A tryptophan sits in a loop at one end of this binding site, on a tail protein from an unclassified Caudoviricetes phage. Nearby, a strand offers backbone hydrogen bonds, and other loops carry charges of both signs. The binder is a 64-residue miniprotein that meets this surface with two helices. Every structure and binding outcome here comes from computation, and none has been measured.

Target sequence: MIKINGNEILKQPTSYNDDPETIKTDSFAIDGTIERQKYPDKKRVKLSYDRATPELVRYFKDLENQAQITFENNESVWGLLSFTGLITDFSVSEYRRGGDLLTELDVTIREF

Starting binder: HSFSPEEEAALDKLLDKITLEAFKIFRAIVLDLKSSGKIDISPQEAQEIFNDFNRDLRREAFSQ

The two are predicted to dock like this:
């Protein structure tokens, strides 16, 4: 079950991806070599919906406006995923399938 | 086929219930096969397989 702010998510996503963000910086040494610093990965999930309703879009828009949200998923193949963070990407697009106009919604939630 | 808004909502709810239970079964099978050494699949690969199944199921259901 996916929960946001302790509540069951309004709708189960069509697609779910656990996609940790690699954090690194690059710099040049005086001899021109590239020096990379790597930090611990940040937890990140992508939720996709192939048939988003206006209500679902508003639900995530309201969450995007919050400074902080909590995310939990205990139905992941790799066990419990839990973190505090925010929505870092939110996109809505329209497409056609079989003559129907459909709304795709993609949401990325990232650990602080 | 053309669904009324009411029919689309009902089908969407039904598909959510079906895919939730299907995921629980899928997860149990994958974990059992991994623990017995019969398959070697990453969690990401397993999730991608289920994402594809759900997308295909929903596409087929709404094209009826």
């Amino acid at each position: 079950m996916i929960k946001i702010n302790g509540n069951e998510i309004l709708k189960q996503p069509t697609s779910y991806n656990d996609d940790p963000e690699t954090i690194k910086t690059d710099s040049f040494a005086i001899d021109g070599t590239i020096e990379r610093q790597k930090y611990p990965d940040k937890k990140r999930v992508k939720l996709s919906y192939d048939r988003a309703t206006p209500e679902l879009v508003r639900y995530f828009k309201d969450l995007e406006n919050q400074a902080q949200i909590t995310f939990e998923n205990n139905e992941s193949v790799w066990g419990l995923l839990s973190f505090t963070g925010l929505i870092t990407d939110f996109s809505v697009s329209e497409y056609r399938r079989g003559g129907d106009l459909l709304t795709e919604l993609d949401v990325t939630i990232r650990e602080f | 086929h053309s669904f009324s808004p009411e029919e689309e909502a009902a089908l969407d709810k039904l598909l959510d219930k079906i895919t939730l239970e299907a995921f629980k079964i899928f997860r149990a099978i994958v974990l059992d096969l991994k623990s017995s050494g019969k398959i070697d699949i990453s969690p990401q690969e397993a999730q991608e397989i289920f994402n594809d199944f759900n997308r295909d199921l929903r596409r087929e259901a709404f094209s009826q």

Each mutant is made from the best design so far, called the parent, and replaces it only if predicted to bind better.

## Mutant 1: Asp56→Glu

The binder bearing Asp56→Glu is predicted to engage the target more tightly than the starting design does. The mutation lengthens an acidic side chain on helix 2 by one carbon. Neither version keeps a steady contact with the target, so the contacts don't explain the gain. This mutant becomes the parent.

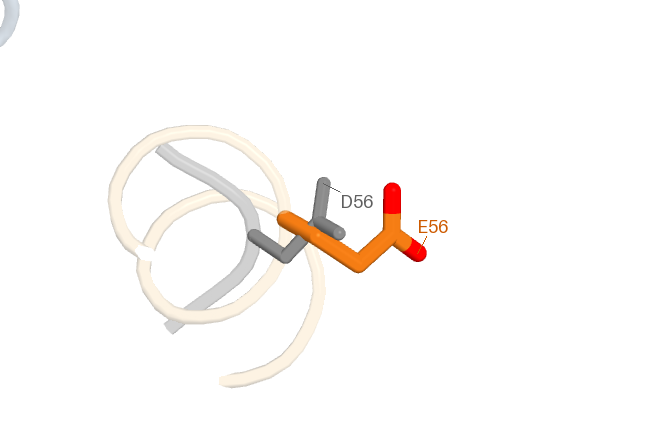
Asp56→Glu has no target residue near enough to draw; close-ups show old side chains in gray, new ones in orange and target residues in blue. These views use one predicted model apiece and draw its polar contacts as dashes; some don't hold up in repeat predictions, and the text doesn't count them.

## Mutant 2: Ser42→Leu and Pro43→Ser

Pairing Ser42→Leu with Pro43→Ser is predicted to lower affinity sharply. In the parent, loop residue Ser42 grazes the target's Trp78, while Pro43 rests against it from helix 2. The mutant cannot be placed reliably on the target. Proline's rigid, nonpolar ring may suit tryptophan better than serine does, though either mutation could be responsible.

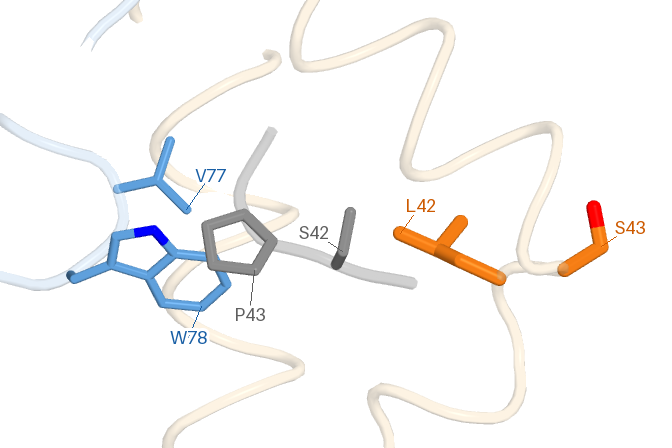
Ser42→Leu and Pro43→Ser, overlaid on the parent's pose beside target Val77 and Trp78.

## Mutant 3: Phe62→Ile and Ser63→Ile

With Phe62→Ile and Ser63→Ile, modelled binding appears greatly diminished. Near the end of helix 2, the parent's Phe62 lies against target Arg51, while Ser63 has no lasting contact. No convincing complex emerges for the mutant. An aromatic face can attract arginine's flat, charged tip, something isoleucine probably cannot reproduce, but the two mutations are not separated here.

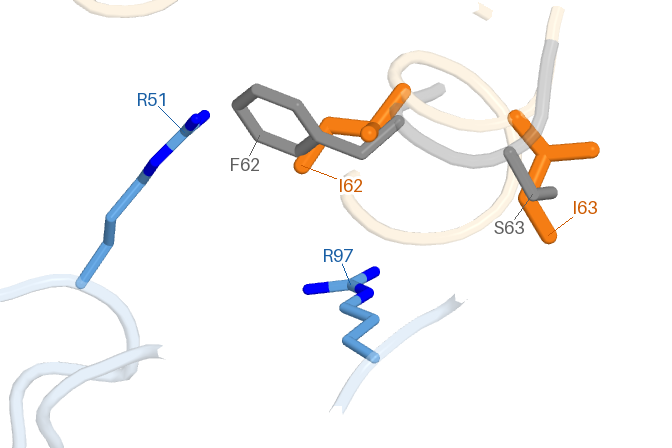
Phe62→Ile and Ser63→Ile, with target Arg51 and Arg97.

## Mutant 4: Glu48→Gln and Arg58→Lys

In the mutant carrying Glu48→Gln and Arg58→Lys, the predicted bond with the target is weaker than in the parent. Both sit on helix 2, where position 48 gains only a glancing contact with target Asn17. Arg58 packs against target Asp50 and forms a salt bridge with it. Lysine loses both contacts yet stays near the target's positive Lys11, suggesting that charge alone is not enough.

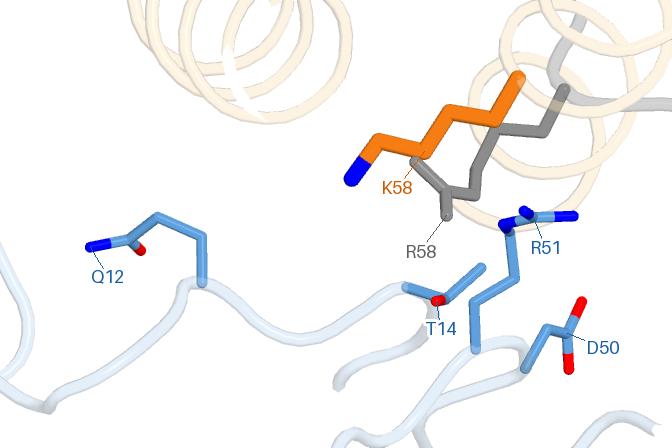
Arg58→Lys, with target Gln12, Thr14, Asp50 and Arg51.

## Mutant 5: Asp12→Ser and Gln44→Arg

The binder bearing Asp12→Ser and Gln44→Arg is expected to hold the target less tightly than the parent does. On helix 1, Ser12 reduces a salt bridge with target Lys11 to a hydrogen bond. On helix 2, Arg44 keeps the contact with target Asp19 and adds one with Trp78. Two like-charge pairings elsewhere also disappear, so the lost salt bridge may outweigh several apparent gains.

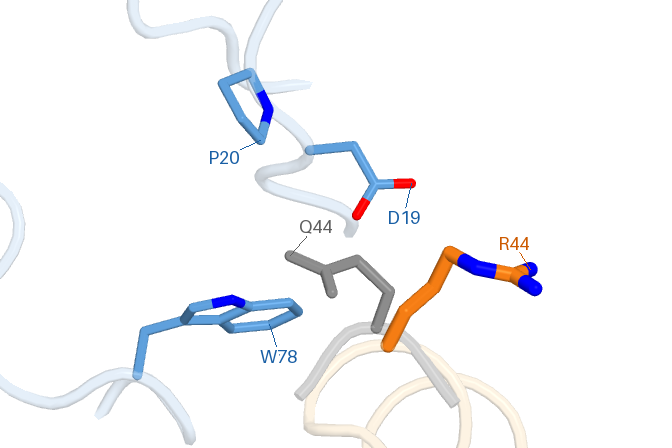
Gln44→Arg, with target Asp19, Pro20 and Trp78.

## Mutant 6: Leu20→Phe

Leu20→Phe is predicted to preserve affinity. On helix 1, leucine only brushes target Gln12 and Glu75, and phenylalanine finds no steady partner. There seems to be little at stake here, and the parent keeps Leu20.

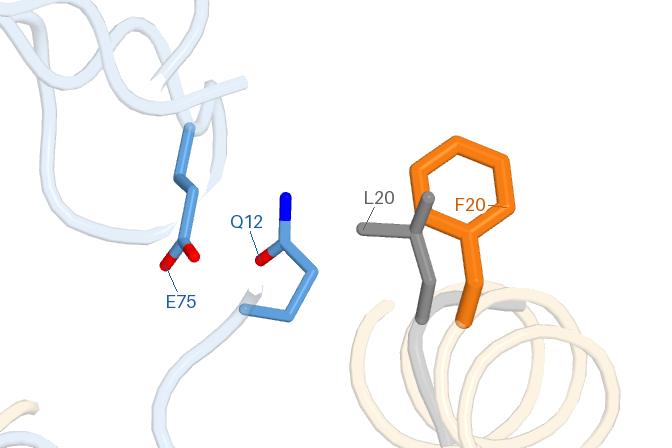
Leu20→Phe, with target Gln12 and Glu75.

## Mutant 7: Phe62→Asp

In the presence of Phe62→Asp, computed binding falls steeply. An acid might look like a natural partner for target Arg51, but replacing the ring that lies against it leaves no dependable binding pose. This single mutation shows that position 62 matters in the models, probably because it supplies a broad packing surface.

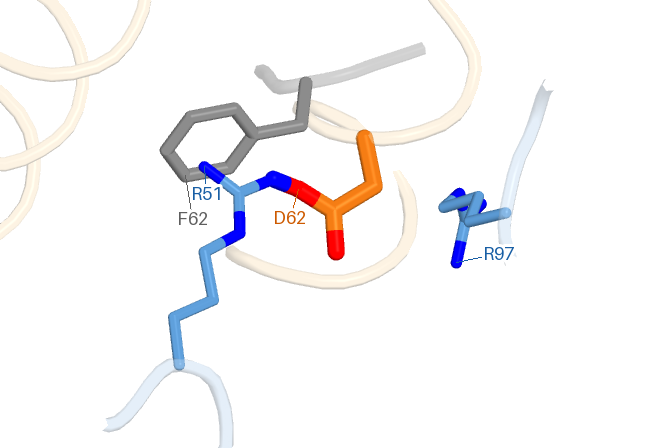
Phe62→Asp, with target Arg51 and Arg97.

## Mutant 8: Leu20→Phe and Phe62→Val

With Leu20→Phe and Phe62→Val, the modelled bond is far weaker than in the parent. The complex is too uncertain to reveal new contacts. Since Leu20→Phe was neutral alone, suspicion falls on valine, which is probably too small to replace the binder's ring against target Arg51.

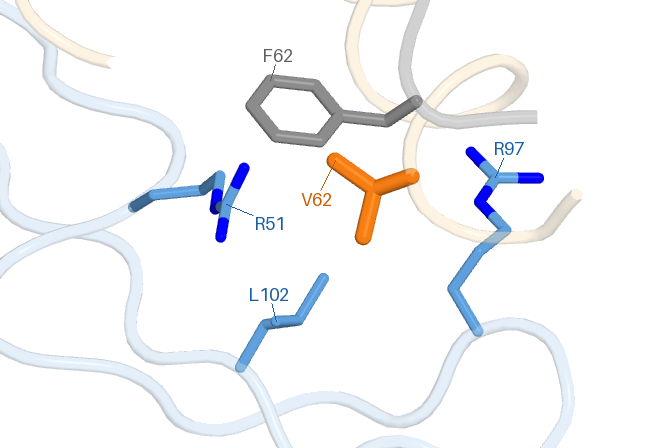
Phe62→Val, with target Arg51, Arg97 and Leu102.

## Mutant 9: Gln44→Arg and Phe62→Tyr

The binder bearing Gln44→Arg and Phe62→Tyr is predicted to engage less tightly than the parent. Locally, things look sound: Arg44 turns a packing contact with target Asp19 into a salt bridge, and Tyr62 still lies against target Arg51. However, the binder's Arg58 loses its hold on target Asp50. That indirect loss may explain the result, and either mutation could cause it.

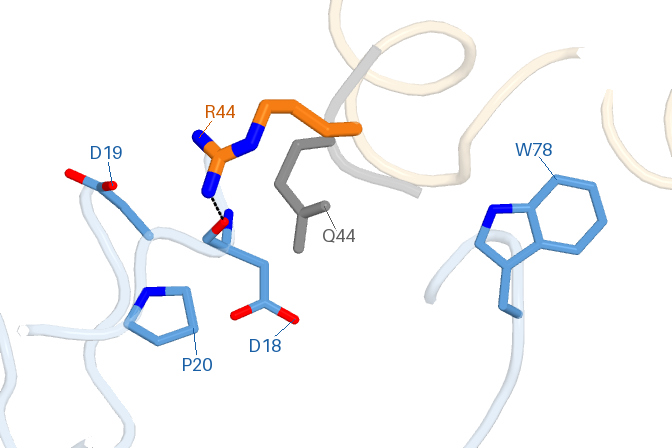
Gln44→Arg, with target Asp18, Asp19, Pro20 and Trp78.

## Mutant 10: Lys24→His and Asn54→Tyr

Together, Lys24→His and Asn54→Tyr lower the computed affinity. On helix 1, His24 makes a hydrogen bond to target Glu75 where lysine made a salt bridge. On helix 2, Tyr54 leans on target Thr14 but gives up asparagine's hydrogen bond to its backbone. The binder's Arg58 also settles against Thr14, yet the added packing apparently cannot repay the polar losses.

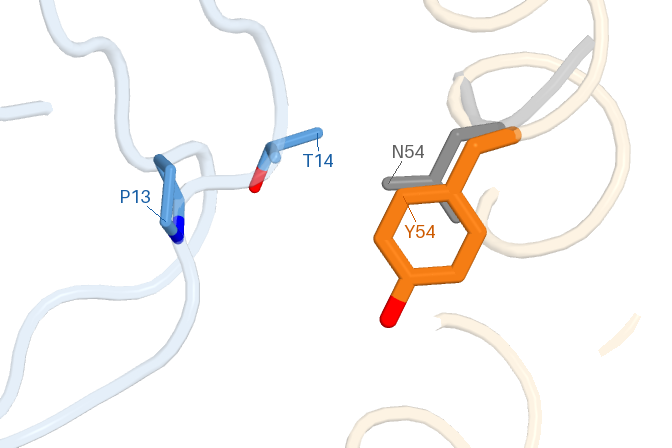
Asn54→Tyr, with target Pro13 and Thr14.

## Mutant 11: Asp12→Arg and Asn51→Asp

With Asp12→Arg and Asn51→Asp, predicted binding appears severely diminished, and no reliable pose is found. The first mutation reverses the charge facing target Lys11. The second alters a helix 2 residue that touches target Ser15 and hydrogen-bonds to the backbone of Tyr16. Aspartate lacks asparagine's side-chain hydrogen bond donor, so both are plausible causes.

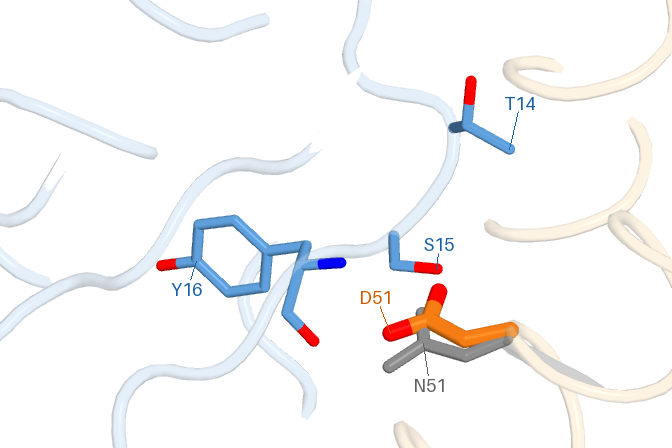
Asn51→Asp, overlaid on the parent's pose beside target Thr14, Ser15 and Tyr16.

## Mutant 12: Arg58→Gln

In the Arg58→Gln mutant, the computed bond with the target is weaker than in the parent. Glutamine gives up target Asp50 and hydrogen-bonds to Thr14 instead. Other binder residues gain contacts along target Gln12 to Thr14, while Gln44 loses target Asp19. Lysine also lost Asp50, which suggests that arginine's reach and forked tip are what secure this salt bridge.

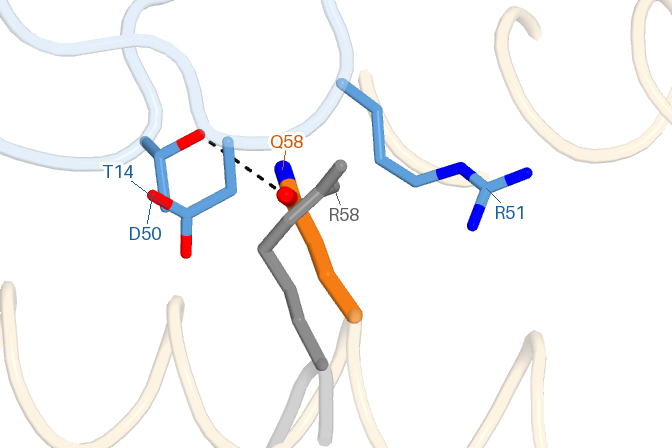
Arg58→Gln, with target Thr14, Asp50 and Arg51.

## Mutant 13: Ala46→Ile and Asn51→His

The binder bearing Ala46→Ile and Asn51→His is predicted to engage far less tightly than the parent, with no trustworthy placement. Ala46, on helix 2, only skims target Val77, and isoleucine may crowd that spot. Histidine may also miss the hydrogen bond that Asn51 makes to the target's Tyr16 backbone. Both Asn51 replacements accompany large losses, though neither comes alone.

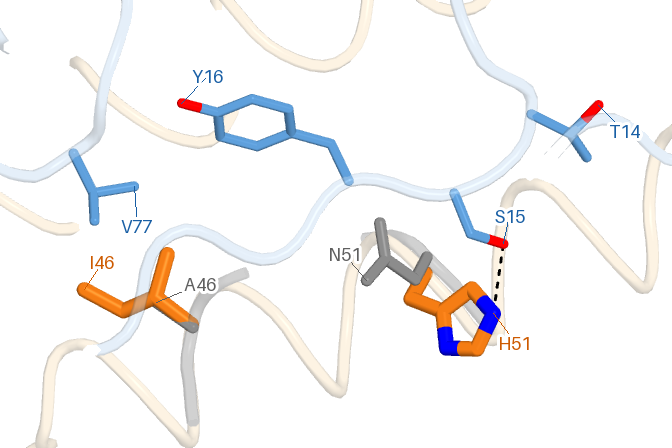
Ala46→Ile and Asn51→His, with target Thr14, Ser15, Tyr16 and Val77.

## Mutant 14: Phe23→His

Phe23→His leaves predicted affinity about the same. From helix 1, phenylalanine rests on target Glu75 and Val77, whereas the smaller, more polar histidine keeps only Glu75. This contact with Val77 seems dispensable, but with nothing gained, Phe23 stays.

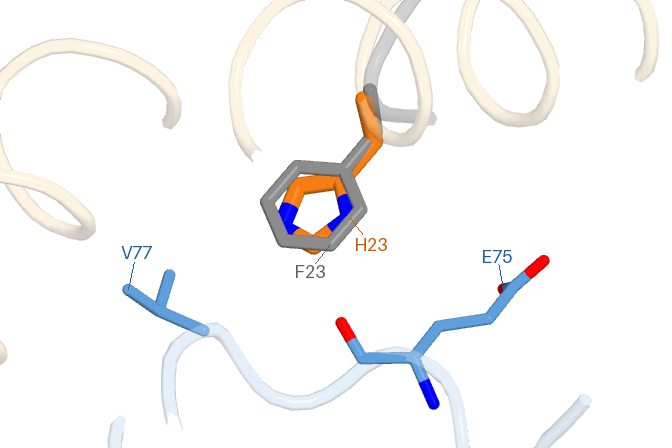
Phe23→His, with target Glu75 and Val77.

## Mutant 15: Phe23→Tyr and Asn54→Asp

In the presence of Phe23→Tyr and Asn54→Asp, modelled binding drops sharply and the pose becomes uncertain. Tyrosine adds a hydroxyl beside the target loop holding Glu75 and Val77. Aspartate puts a negative charge where Asn54 bonded to the target's Thr14 backbone, and could be repelled by carbonyl oxygens there. Either might account for the loss.

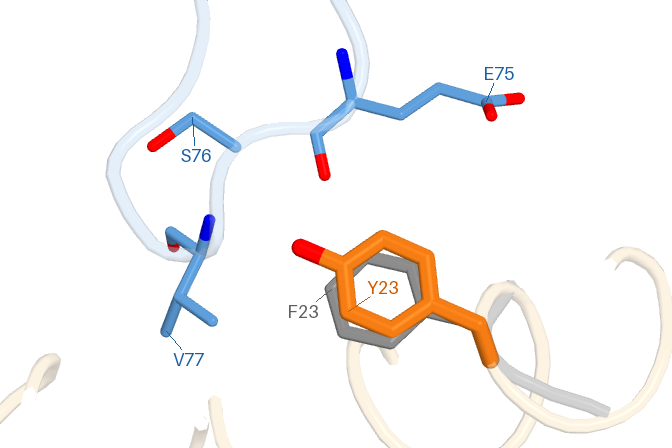
Phe23→Tyr, overlaid on the parent's pose beside target Glu75, Ser76 and Val77.

## Mutant 16: Asp12→Lys and Pro43→Glu

With Asp12→Lys and Pro43→Glu, the expected bond is much weaker than in the parent, and no well-defined complex results. Judging from the parent, Lys12 would face a like charge in target Lys11, while Glu43 would bring a charge where proline's ring meets target Trp78. Both look unfavorable, and their effects cannot be separated.

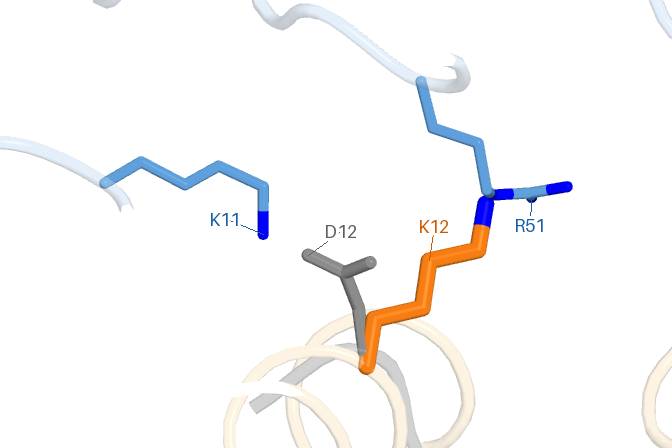
Asp12→Lys, overlaid on the parent's pose beside target Lys11 and Arg51.

## Mutant 17: Arg27→Glu and Pro43→Asn

The binder bearing Arg27→Glu and Pro43→Asn is predicted to grip less tightly than the parent. On helix 1, Arg27 bonds to the target's Ser76 backbone and touches Val77. Glu27 both packs against and hydrogen-bonds to target Ser76, Val77 and Trp78, and Asn43 keeps proline's contact with Trp78.

Further contacts appear at target Gln12 and Asn17, but the binder's Phe23 lets go of Glu75 and Val77, and its Gln44 leaves Asp19. The richer local network may come at the expense of overall fit.

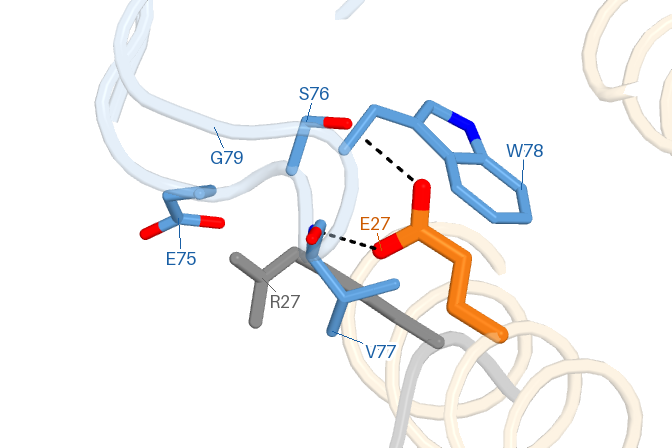
Arg27→Glu, with the target loop from Glu75 to Gly79.

## Mutant 18: Arg55→Lys

Arg55→Lys is computed to leave affinity about unchanged. On helix 2, arginine hydrogen-bonds to target Ser15, while lysine merely grazes Thr14 and Ser15. That hydrogen bond appears to contribute little, and the parent stays as it is.

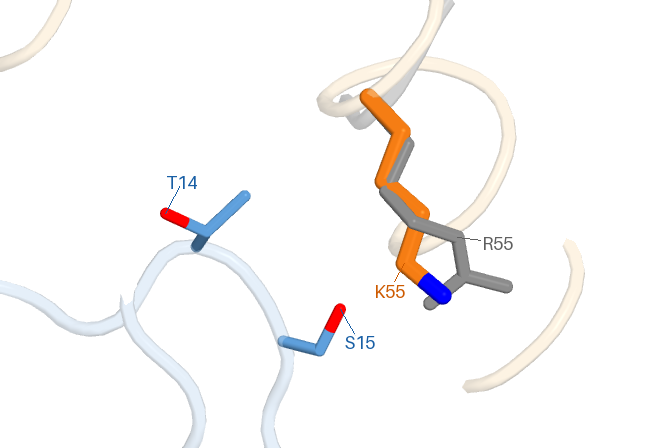
Arg55→Lys, with target Thr14 and Ser15.

## Mutant 19: Lys24→Arg and Asn54→Arg

With Lys24→Arg and Asn54→Arg, predicted binding appears enhanced. Arg24 keeps the salt bridge to target Glu75 and adds packing against it. Arg54 moves the backbone hydrogen bond from target Thr14 to Pro13 while lying against Thr14. The binder's Arg27 also gains contact with Glu75, and its Pro43 and Gln47 with target Val77.

Unlike histidine and tyrosine at these positions, each arginine adds packing while preserving the original kind of polar interaction. That may explain the gain, though neither can be credited alone. Both are carried forward.

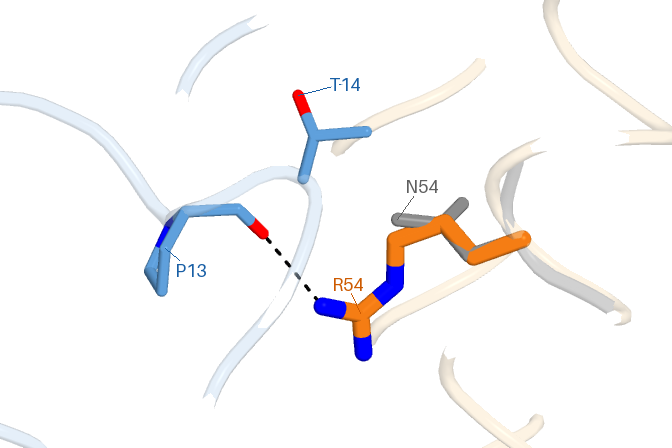
Asn54→Arg, with target Pro13 and Thr14.

## The resulting design

The best design carries Lys24→Arg, Asn54→Arg and Asp56→Glu. It has a confidently modelled interface and is predicted to bind far better than the starting binder.

Final binder: HSFSPEEEAALDKLLDKITLEAFRIFRAIVLDLKSSGKIDISPQEAQEIFNDFRRELRREAFSQ

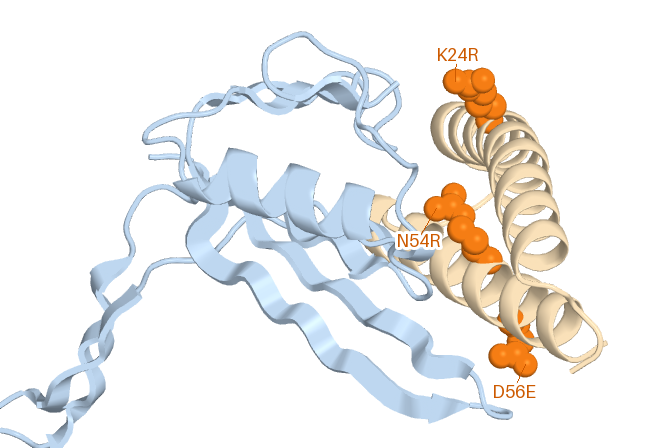
The final complex, with the target in pale blue, the binder in pale orange and the mutated side chains as orange spheres.

On helix 2, the predictions most clearly favor Phe62 against target Arg51 and Arg58 bridging to target Asp50, each backed by a single mutation. They also prefer glutamate to aspartate at binder position 56, for no visible reason. Paired mutations suggest keeping Pro43 against target Trp78, Asn51 and Arg54 bonded to the target backbone, an acid at position 12 facing target Lys11, and Arg24 facing target Glu75. Arg27 also seems worth keeping beside that loop.

The predictions tolerate Phe20, His23 and Lys55 in the binder. They argue against a nonaromatic residue at position 62, a shorter side chain at 58 and, less directly, a positive charge at 12 or replacements at 43 and 51. Overall, they favor adding packing while the existing salt bridges and hydrogen bonding to the target backbone are maintained.